Single-residue changes in a minibinder designed against a Sarcoptiformes NTF2-related export protein

The target is the NTF2-related export protein from Sarcoptiformes.

Target sequence: MALQSSTLKINHACESGKKFAELFYEQLDKNRHLIGQLYHDTATLIWNGNHIVGKANIVQFYTNLPGIDTNLNGIDSQPVSPIISKDHTSILVTCNGRMAINRRQQHFNESFMLIAENNVWKIVTDTFRNY

Starting binder sequence: SDDDDDALARYLLIQLYLGFPYEPEKALKRFERAVKRNFPGVYRSPAYRRVIRELRRLIRDGDDDDDEDELRRLVRELARVFRRR

Predicted complex (target, then binder):
Amino acid sequence: MALQSSTLKINHACESGKKFAELFYEQLDKNRHLIGQLYHDTATLIWNGNHIVGKANIVQFYTNLPGIDTNLNGIDSQPVSPIISKDHTSILVTCNGRMAINRRQQHFNESFMLIAENNVWKIVTDTFRNY
Amino acid sequence: SDDDDDALARYLLIQLYLGFPYEPEKALKRFERAVKRNFPGVYRSPAYRRVIRELRRLIRDGDDDDDEDELRRLVRELARVFRRR
Repeated sequence: MALQSSTLKINHACESGKKFAELFYEQLDKNRHLIGQLYHDTATLIWNGNHIVGKANIVQFYTNLPGIDTNLNGIDSQPVSPIISKDHTSILVTCNGRMAINRRQQHFNESFMLIAENNVWKIVTDTFRNY
Repeated sequence: SDDDDDALARYLLIQLYLGFPYEPEKALKRFERAVKRNFPGVYRSPAYRRVIRELRRLIRDGDDDDDEDELRRLVRELARVFRRR
């Protein structure tokens, strides 16, 4: 085995979260019709305090947004403690940067909780706020 | 379109990277199945097959901290194979 199957190295988690976040914003910016593949069917998005429940609704929400142009400043990620995640491998990713929506640039923070299901990594919770 | 194919290839490579250390055999099997279906020319290419053999070697013989660097290198090599298609 390349790694112990039940143990997540912090370095791999950090790099994994970075790669996932970079993919996420690239798709949101340039291939928005594919964004649903990154979400679990039951995922929730909180967007500036508004709750959007389920992958189909999240995809529809993004589809209705104007064009987005993201400039990432920082990405931090870490494995979620087994005390919390139990039988799932989970990664918490936090992002910050600037995002232009409807040609108005604002700072943003976004956090993702990722899980692996059948060796496919997907977002289960997503919290976004711009300011 | 070529943009959609590029996005799919990137998605598959990132899912391989993310999943490989946890369940390497399953991650590789899922990845290869998707490549065979969506990029059959890549799937059959000697460059692709060479990198897959190295990933299988990593599953058999990997044993420590250098495995992460080797995984990153091999995924980067796969990315080059997709770019040259």

Binding was not measured, and all structures and outcomes described here are computed predictions.

The first variant has methionine in place of Ala7, a residue in binder helix 1 that only grazes target Gln27, Asn31 and Leu34. The binder bearing Met7 is predicted to perform like the starting sequence, which remains the working design. Methionine rests against all three residues and target Glu26, and binder Asp4 gains a hydrogen bond to target Asn31. Extra contact with this largely polar patch appears to be worth little.

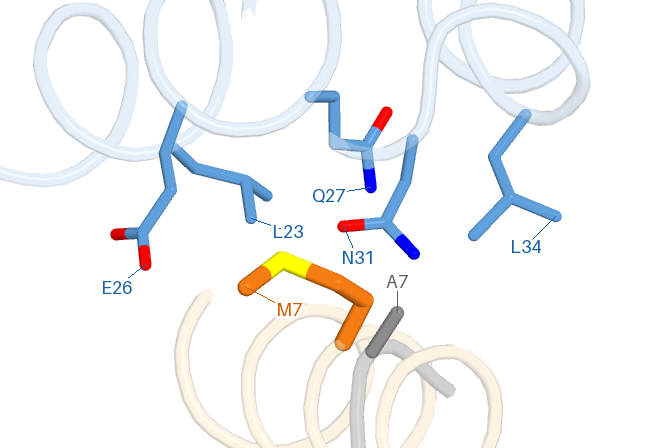
Methionine (orange) in place of binder Ala7 (gray), with target Leu23, Glu26, Gln27, Asn31 and Leu34 in blue. The close-ups each come from a single predicted structure, whose polar contacts are dashed; the text follows the consensus of the predictions, so the two can differ.

The next change puts aspartate in place of Glu23, a binder loop residue in marginal contact with target Asn119. Following this change, predicted binding is essentially unaltered. The shorter side chain keeps the charge and the same faint contact, so its length probably matters little.

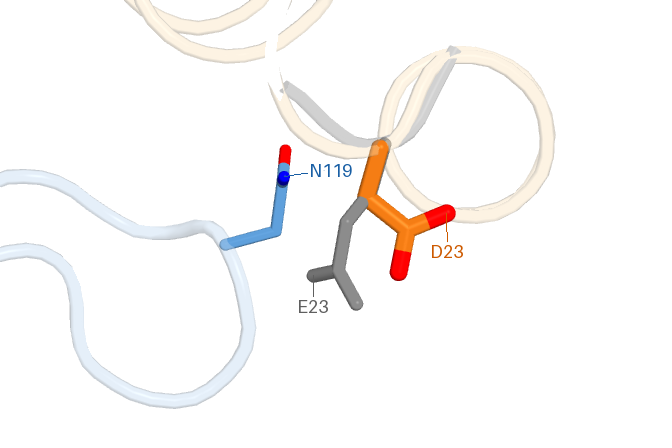
Aspartate in place of binder Glu23, beside target Asn119.

Arginine is introduced in place of Gly62, which lies in a binder loop and makes no lasting contact with the target. For this variant, the computed verdict on binding is neutral. Arginine finds no steady partner either, presumably because the position is too far from the interface.

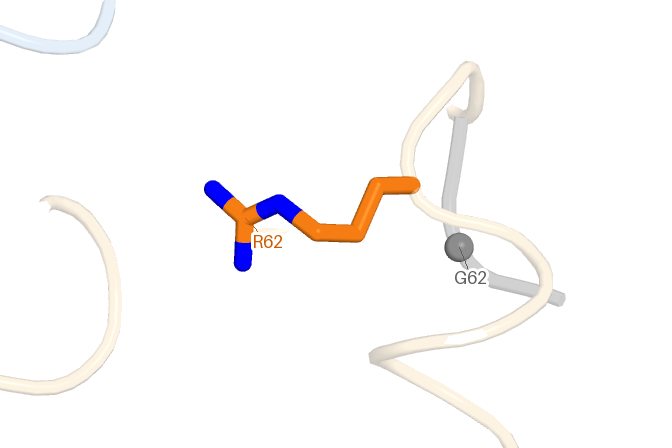
Arginine in place of binder Gly62, with no target residue near enough to draw.

Another variant has leucine in place of Ile14, which sits in binder helix 1 against target Lys19 and Leu23. The binder bearing Leu14 performs about as well as the working design in the predictions, and isoleucine stays. Leucine keeps both contacts and also reaches target Phe20. The two similarly sized nonpolar side chains seem to serve equally well.

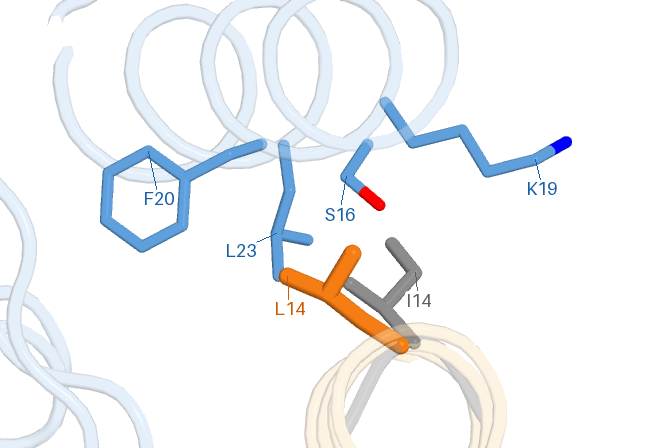
Leucine in place of binder Ile14, with target Ser16, Lys19, Phe20 and Leu23.

One turn along the helix, histidine goes in place of Leu18, whose side chain meets target Ser16 and Trp121 and whose backbone hydrogen-bonds to target His12. Following this change, modelled binding is greatly reduced, and leucine is retained. Histidine preserves these contacts and even adds a hydrogen bond to Ser16. That bond probably cannot repay the cost of removing a polar ring from water and fitting it beside the tryptophan.

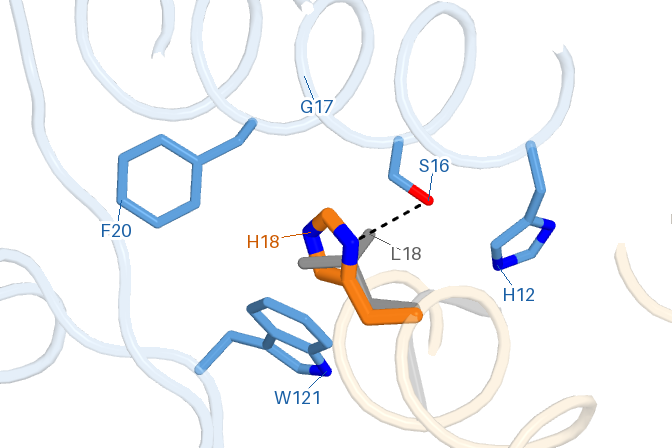
Histidine in place of binder Leu18, with target His12, Ser16, Gly17, Phe20 and Trp121.

Near the start of binder helix 1, serine is tried in place of Asp4, which hydrogen-bonds to target His33. Here the predicted verdict on binding is unfavorable, so aspartate stays. Serine also bonds to His33, which suggests that a charged carboxylate is a better partner for this histidine than a neutral hydroxyl.

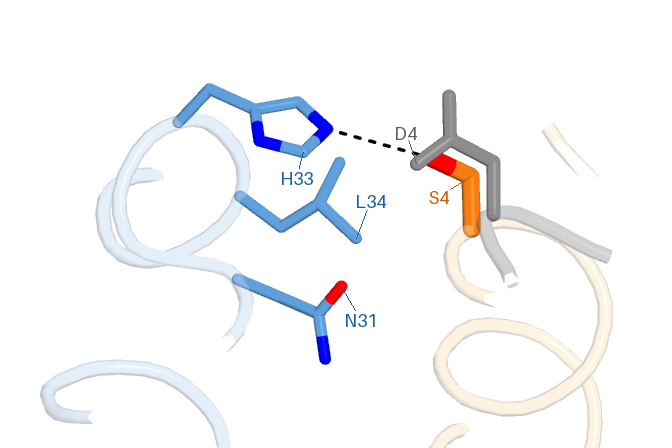
Serine in place of binder Asp4, with target Asn31, His33 and Leu34.

The next variant carries tyrosine in place of Phe20, a residue of binder helix 1 without persistent target contacts. The binder bearing Tyr20 is predicted to underperform the working design by a wide margin. Tyrosine makes no steady contact itself, but the backbone of binder Leu18 loses its hydrogen bond to target His12, while binder Asp65 gains one to target Gln4. The added hydroxyl may disturb the binder's own packing and shift how it sits on the target.

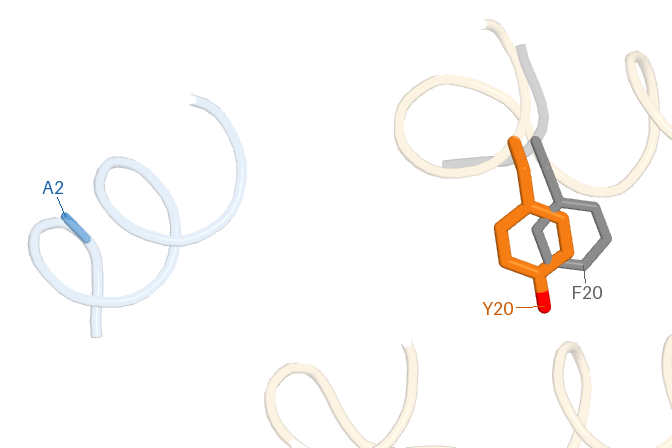
Tyrosine in place of binder Phe20, with target Ala2.

Serine is then put in place of Gly19, in binder helix 1, where the backbone hydrogen-bonds to target Asn119. Following this change, predicted binding is enhanced, and Ser19 enters the working design. Serine lies against Asn119 and forms hydrogen bonds to its backbone and to target Trp121. A small side chain plausibly fills space left by glycine and steadies the helix, although this comparison cannot separate those effects from the hydrogen bonds.

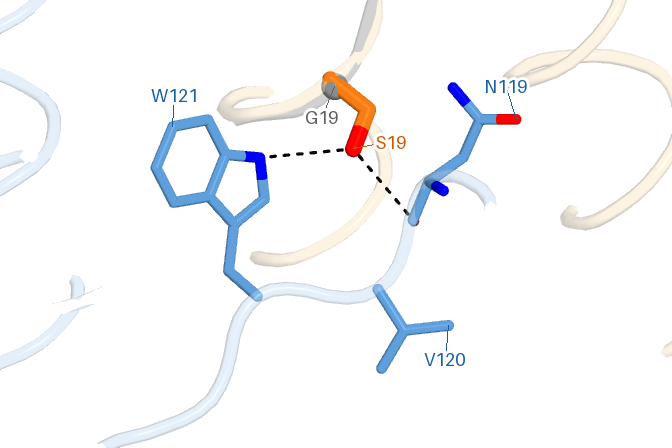
Serine in place of binder Gly19, with target Asn119, Val120 and Trp121.

On the Ser19 background, phenylalanine goes in place of Tyr17. This residue of binder helix 1 contacts target His12, Glu15, Ser16 and Lys19, and hydrogen-bonds to His12 through both backbone and side chain. The modelled verdict on binding is neutral, and tyrosine is kept. Phenylalanine loses the side-chain bond and the Ser16 contact. Target Glu15 gains a salt bridge with binder Arg72 but also comes close to the like charge of binder Glu68. Either the ring and backbone do most of the work, or the gains and losses cancel.

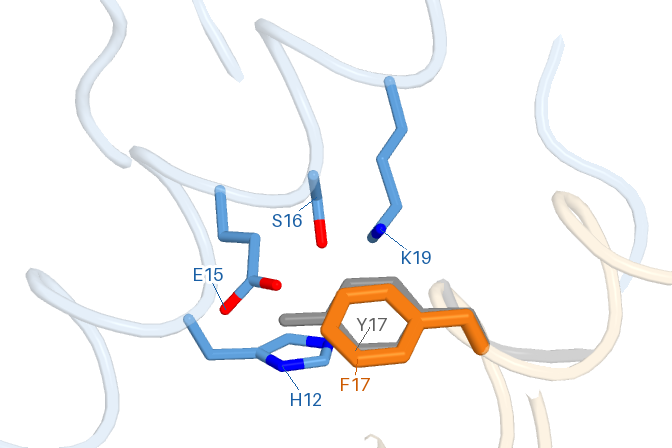
Phenylalanine in place of binder Tyr17, with target His12, Glu15, Ser16 and Lys19.

The following variant has threonine in place of Ser19, the binder residue bonded to target Asn119 and Trp121. The binder bearing Thr19 underperforms the working design in the predictions. Threonine still touches Asn119 but makes neither hydrogen bond. Elsewhere, binder Tyr11 reaches target Leu23, and the backbone of binder Leu18 bonds to Trp121. The branched side chain may crowd the site, and it is generally less suited to a helix.

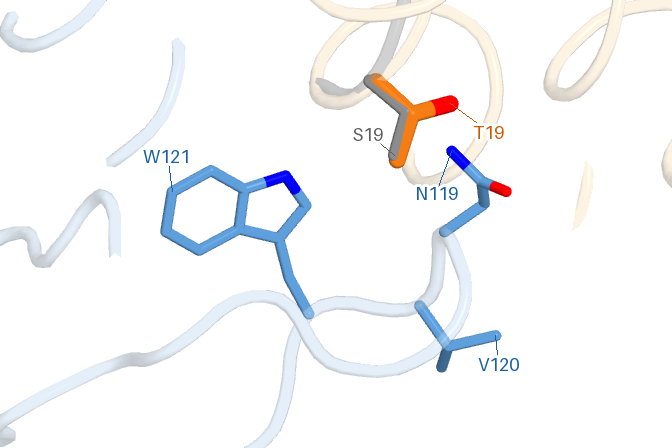
Threonine in place of binder Ser19, with target Asn119, Val120 and Trp121.

Leucine is next tried in place of Gln15, which extends from binder helix 1 to lie against target Val120 and Trp121 and hydrogen-bond to the Trp121 backbone. Following this change, computed binding is sharply reduced, and glutamine stays. The variant cannot be placed reliably on the target, so its contacts are unknown. A leucine side chain cannot form hydrogen bonds, and would likely leave that backbone group without a partner.

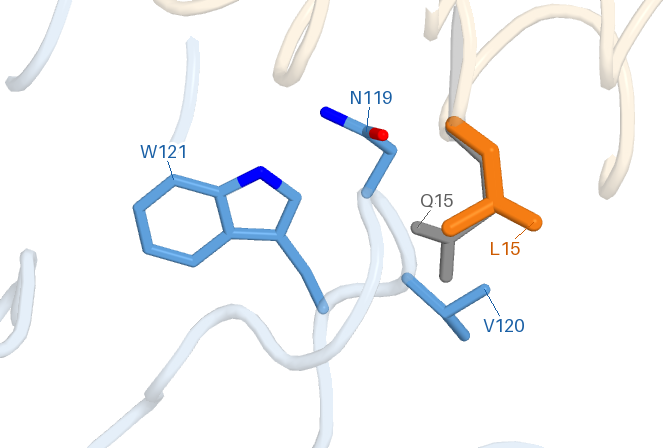
Leucine in place of binder Gln15, overlaid on the earlier design's pose, with target Asn119, Val120 and Trp121.

In binder helix 5, tyrosine goes in place of Leu71, which just brushes target His12. For this change, the expected effect on binding is unfavorable, and it is dropped. Tyrosine makes no stable target contact. Binder Leu18 loses its backbone bond to His12, binder Tyr22 its contact with His12, and binder Ser19 its packing against target Asn119. The larger ring may displace the end of helix 1 that holds these residues.

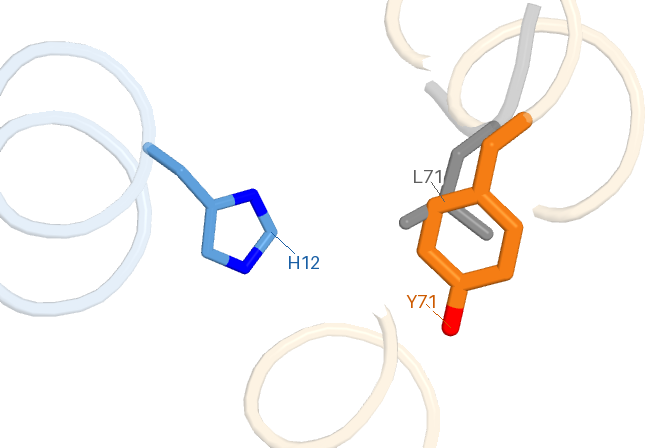
Tyrosine in place of binder Leu71, with target His12.

Another variant puts asparagine in place of Ser19, the binder's hydrogen-bond partner for target Trp121 and the backbone of target Asn119. The binder bearing Asn19 is predicted to fall short of the working design. Asparagine reproduces both bonds and the packing against Asn119, so the contacts do not explain the loss. Its greater bulk may be awkward in a confined space.

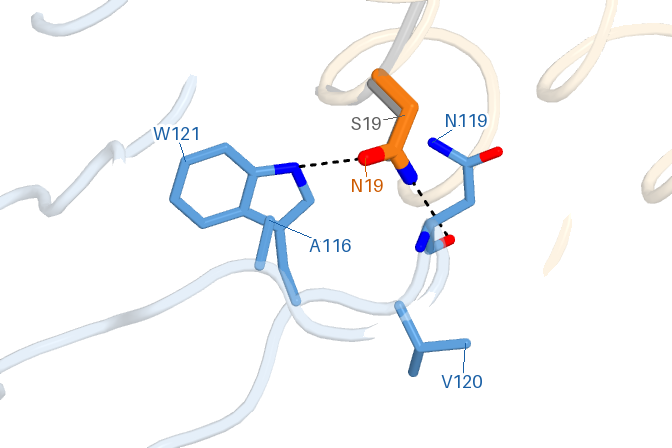
Asparagine in place of binder Ser19, with target Ala116, Asn119, Val120 and Trp121.

Histidine in place of Leu18 is tested again, now with Ser19 alongside. The binder's leucine still contacts target Ser16 and Trp121, with its backbone bonded to target His12. Following the change, predicted binding is once more greatly reduced, and this time no dependable arrangement of the complex emerges. A poor result on both backgrounds suggests that a polar ring is ill suited to the site itself.

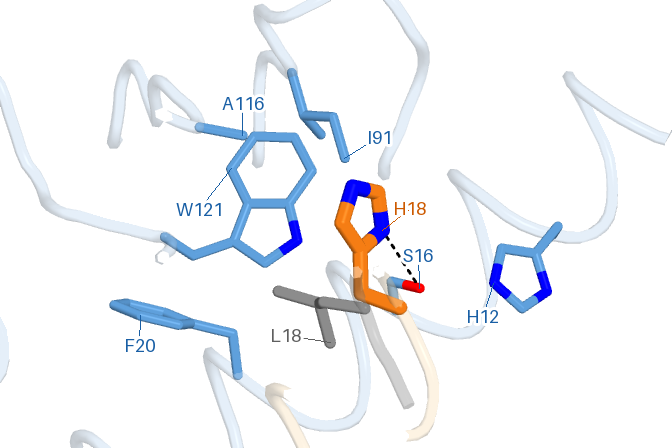
Histidine in place of binder Leu18, with target His12, Ser16, Phe20, Ile91, Ala116 and Trp121.

At the same binder position, against target Ser16 and Trp121, methionine is introduced in place of Leu18. The computed verdict on binding is favorable, and Met18 joins Ser19 in the working design. Methionine keeps both contacts and the backbone bond to target His12, and additionally reaches target Phe20. Its longer, flexible, nonpolar chain probably fills the space by the two aromatic rings more completely.

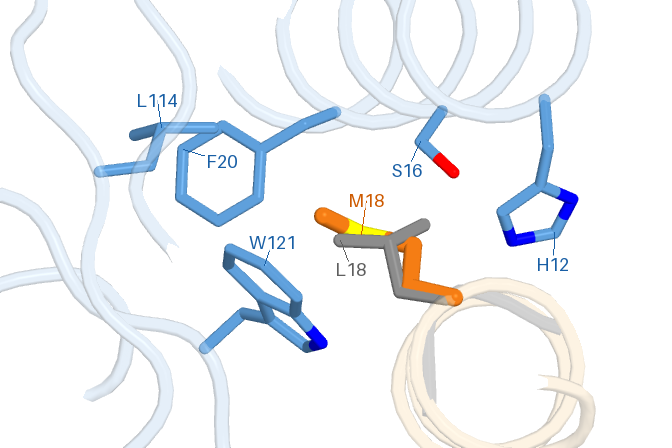
Methionine in place of binder Leu18, with target His12, Ser16, Phe20, Leu114 and Trp121.

The next change is lysine in place of Arg10, a residue of binder helix 1 that lies along target Leu23 and Glu26 and forms a salt bridge with the latter. The binder bearing Lys10 is expected to perform like the working design, which keeps arginine. Lysine loses the packing but preserves the salt bridge, suggesting that charge matters more than shape here.

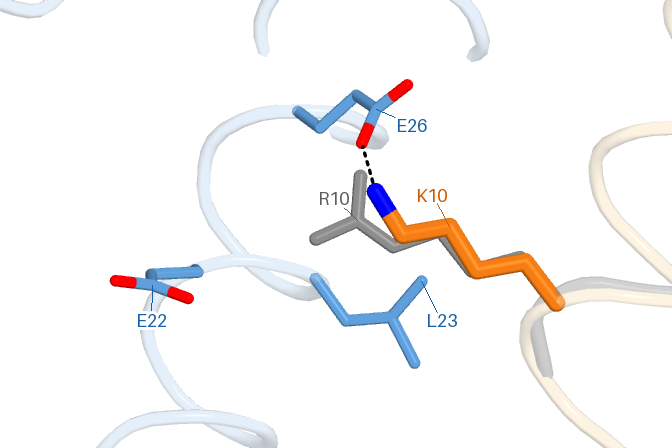
Lysine in place of binder Arg10, with target Glu22, Leu23 and Glu26.

Alanine is tried in place of Ser19, removing the binder hydroxyl that bonds to target Asn119 and Trp121. Following this change, modelled binding is about the same, and serine is retained. Alanine makes neither bond but still rests against Asn119. Taken with the glycine, threonine and asparagine results, this implies that a small side chain is the main requirement, though alanine's strong preference for helices could be offsetting the lost bonds.

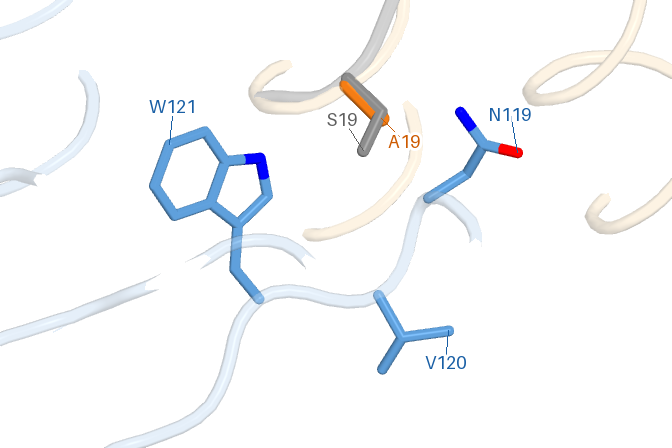
Alanine in place of binder Ser19, with target Asn119, Val120 and Trp121.

Phenylalanine in place of Tyr17 is revisited with Met18 present. The binder's tyrosine still bonds twice to target His12 and touches target Glu15, Ser16 and Lys19. The predicted verdict on binding is again neutral, and tyrosine stays. As before, the side-chain bond and Ser16 contact disappear, while Glu15 pairs with binder Arg72 and nears binder Glu68. Binder Asp64 also meets target Gln4. The hydroxyl appears dispensable on either background.

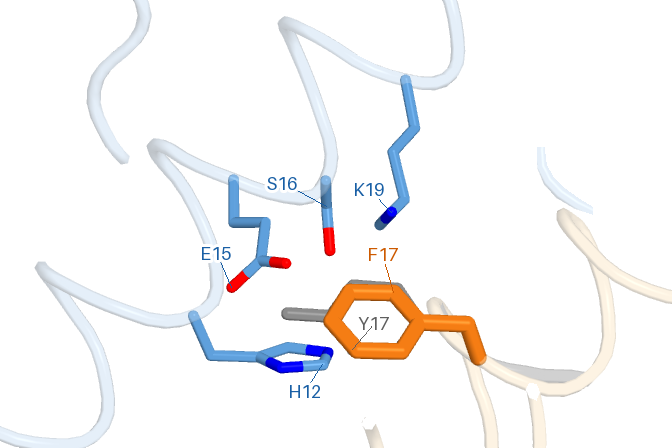
Phenylalanine in place of binder Tyr17, beside target His12, Glu15, Ser16 and Lys19.

The best design overall carries serine in place of Gly19 and methionine in place of Leu18. It is predicted to bind far better than the starting design, and its interface is modelled with confidence.

Final binder sequence: SDDDDDALARYLLIQLYMSFPYEPEKALKRFERAVKRNFPGVYRSPAYRRVIRELRRLIRDGDDDDDEDELRRLVRELARVFRRR

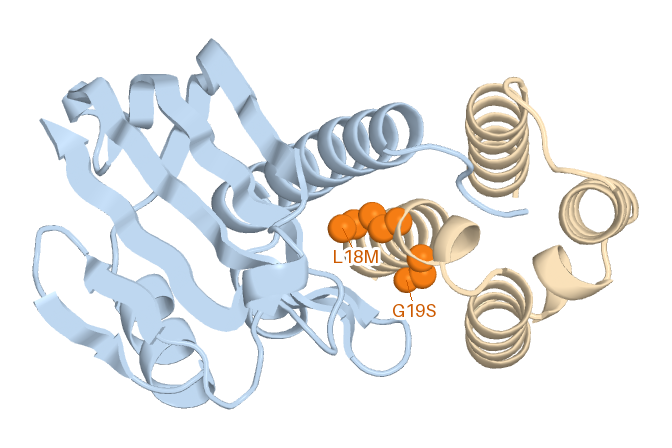
The final complex, with the target in pale blue, the binder in pale orange and the side chains that differ from the start as orange spheres.

The predictions favor a binder whose helix 1 carries most of the interface. Binder position 18 is best served by a flexible nonpolar side chain that reaches target Phe20 and Trp121, and position 19 by a small one, serine or alanine, next to target Asn119. Glutamine is favored at binder position 15, where it bonds to the Trp121 backbone, and aspartate at position 4, opposite target His33. There is more latitude at binder position 17, where either tyrosine or phenylalanine covers target His12, at position 14, which takes isoleucine or leucine against target Leu23, and at position 10, where arginine or lysine pairs with target Glu26. Binder Tyr11, Pro21, Tyr22, Arg30 and Glu68 also contact the target, but their preferences are untested.

The predictions argue against histidine at binder position 18, leucine at 15, serine at 4, and glycine, threonine or asparagine at 19. They also disfavor tyrosine in place of binder Phe20 or Leu71, residues that seem to support the interface mainly indirectly. Added contacts alone, as with methionine at binder position 7, need not improve predicted binding. Both gains come where the binder meets target Trp121 and its neighbors, apparently from a closer fit.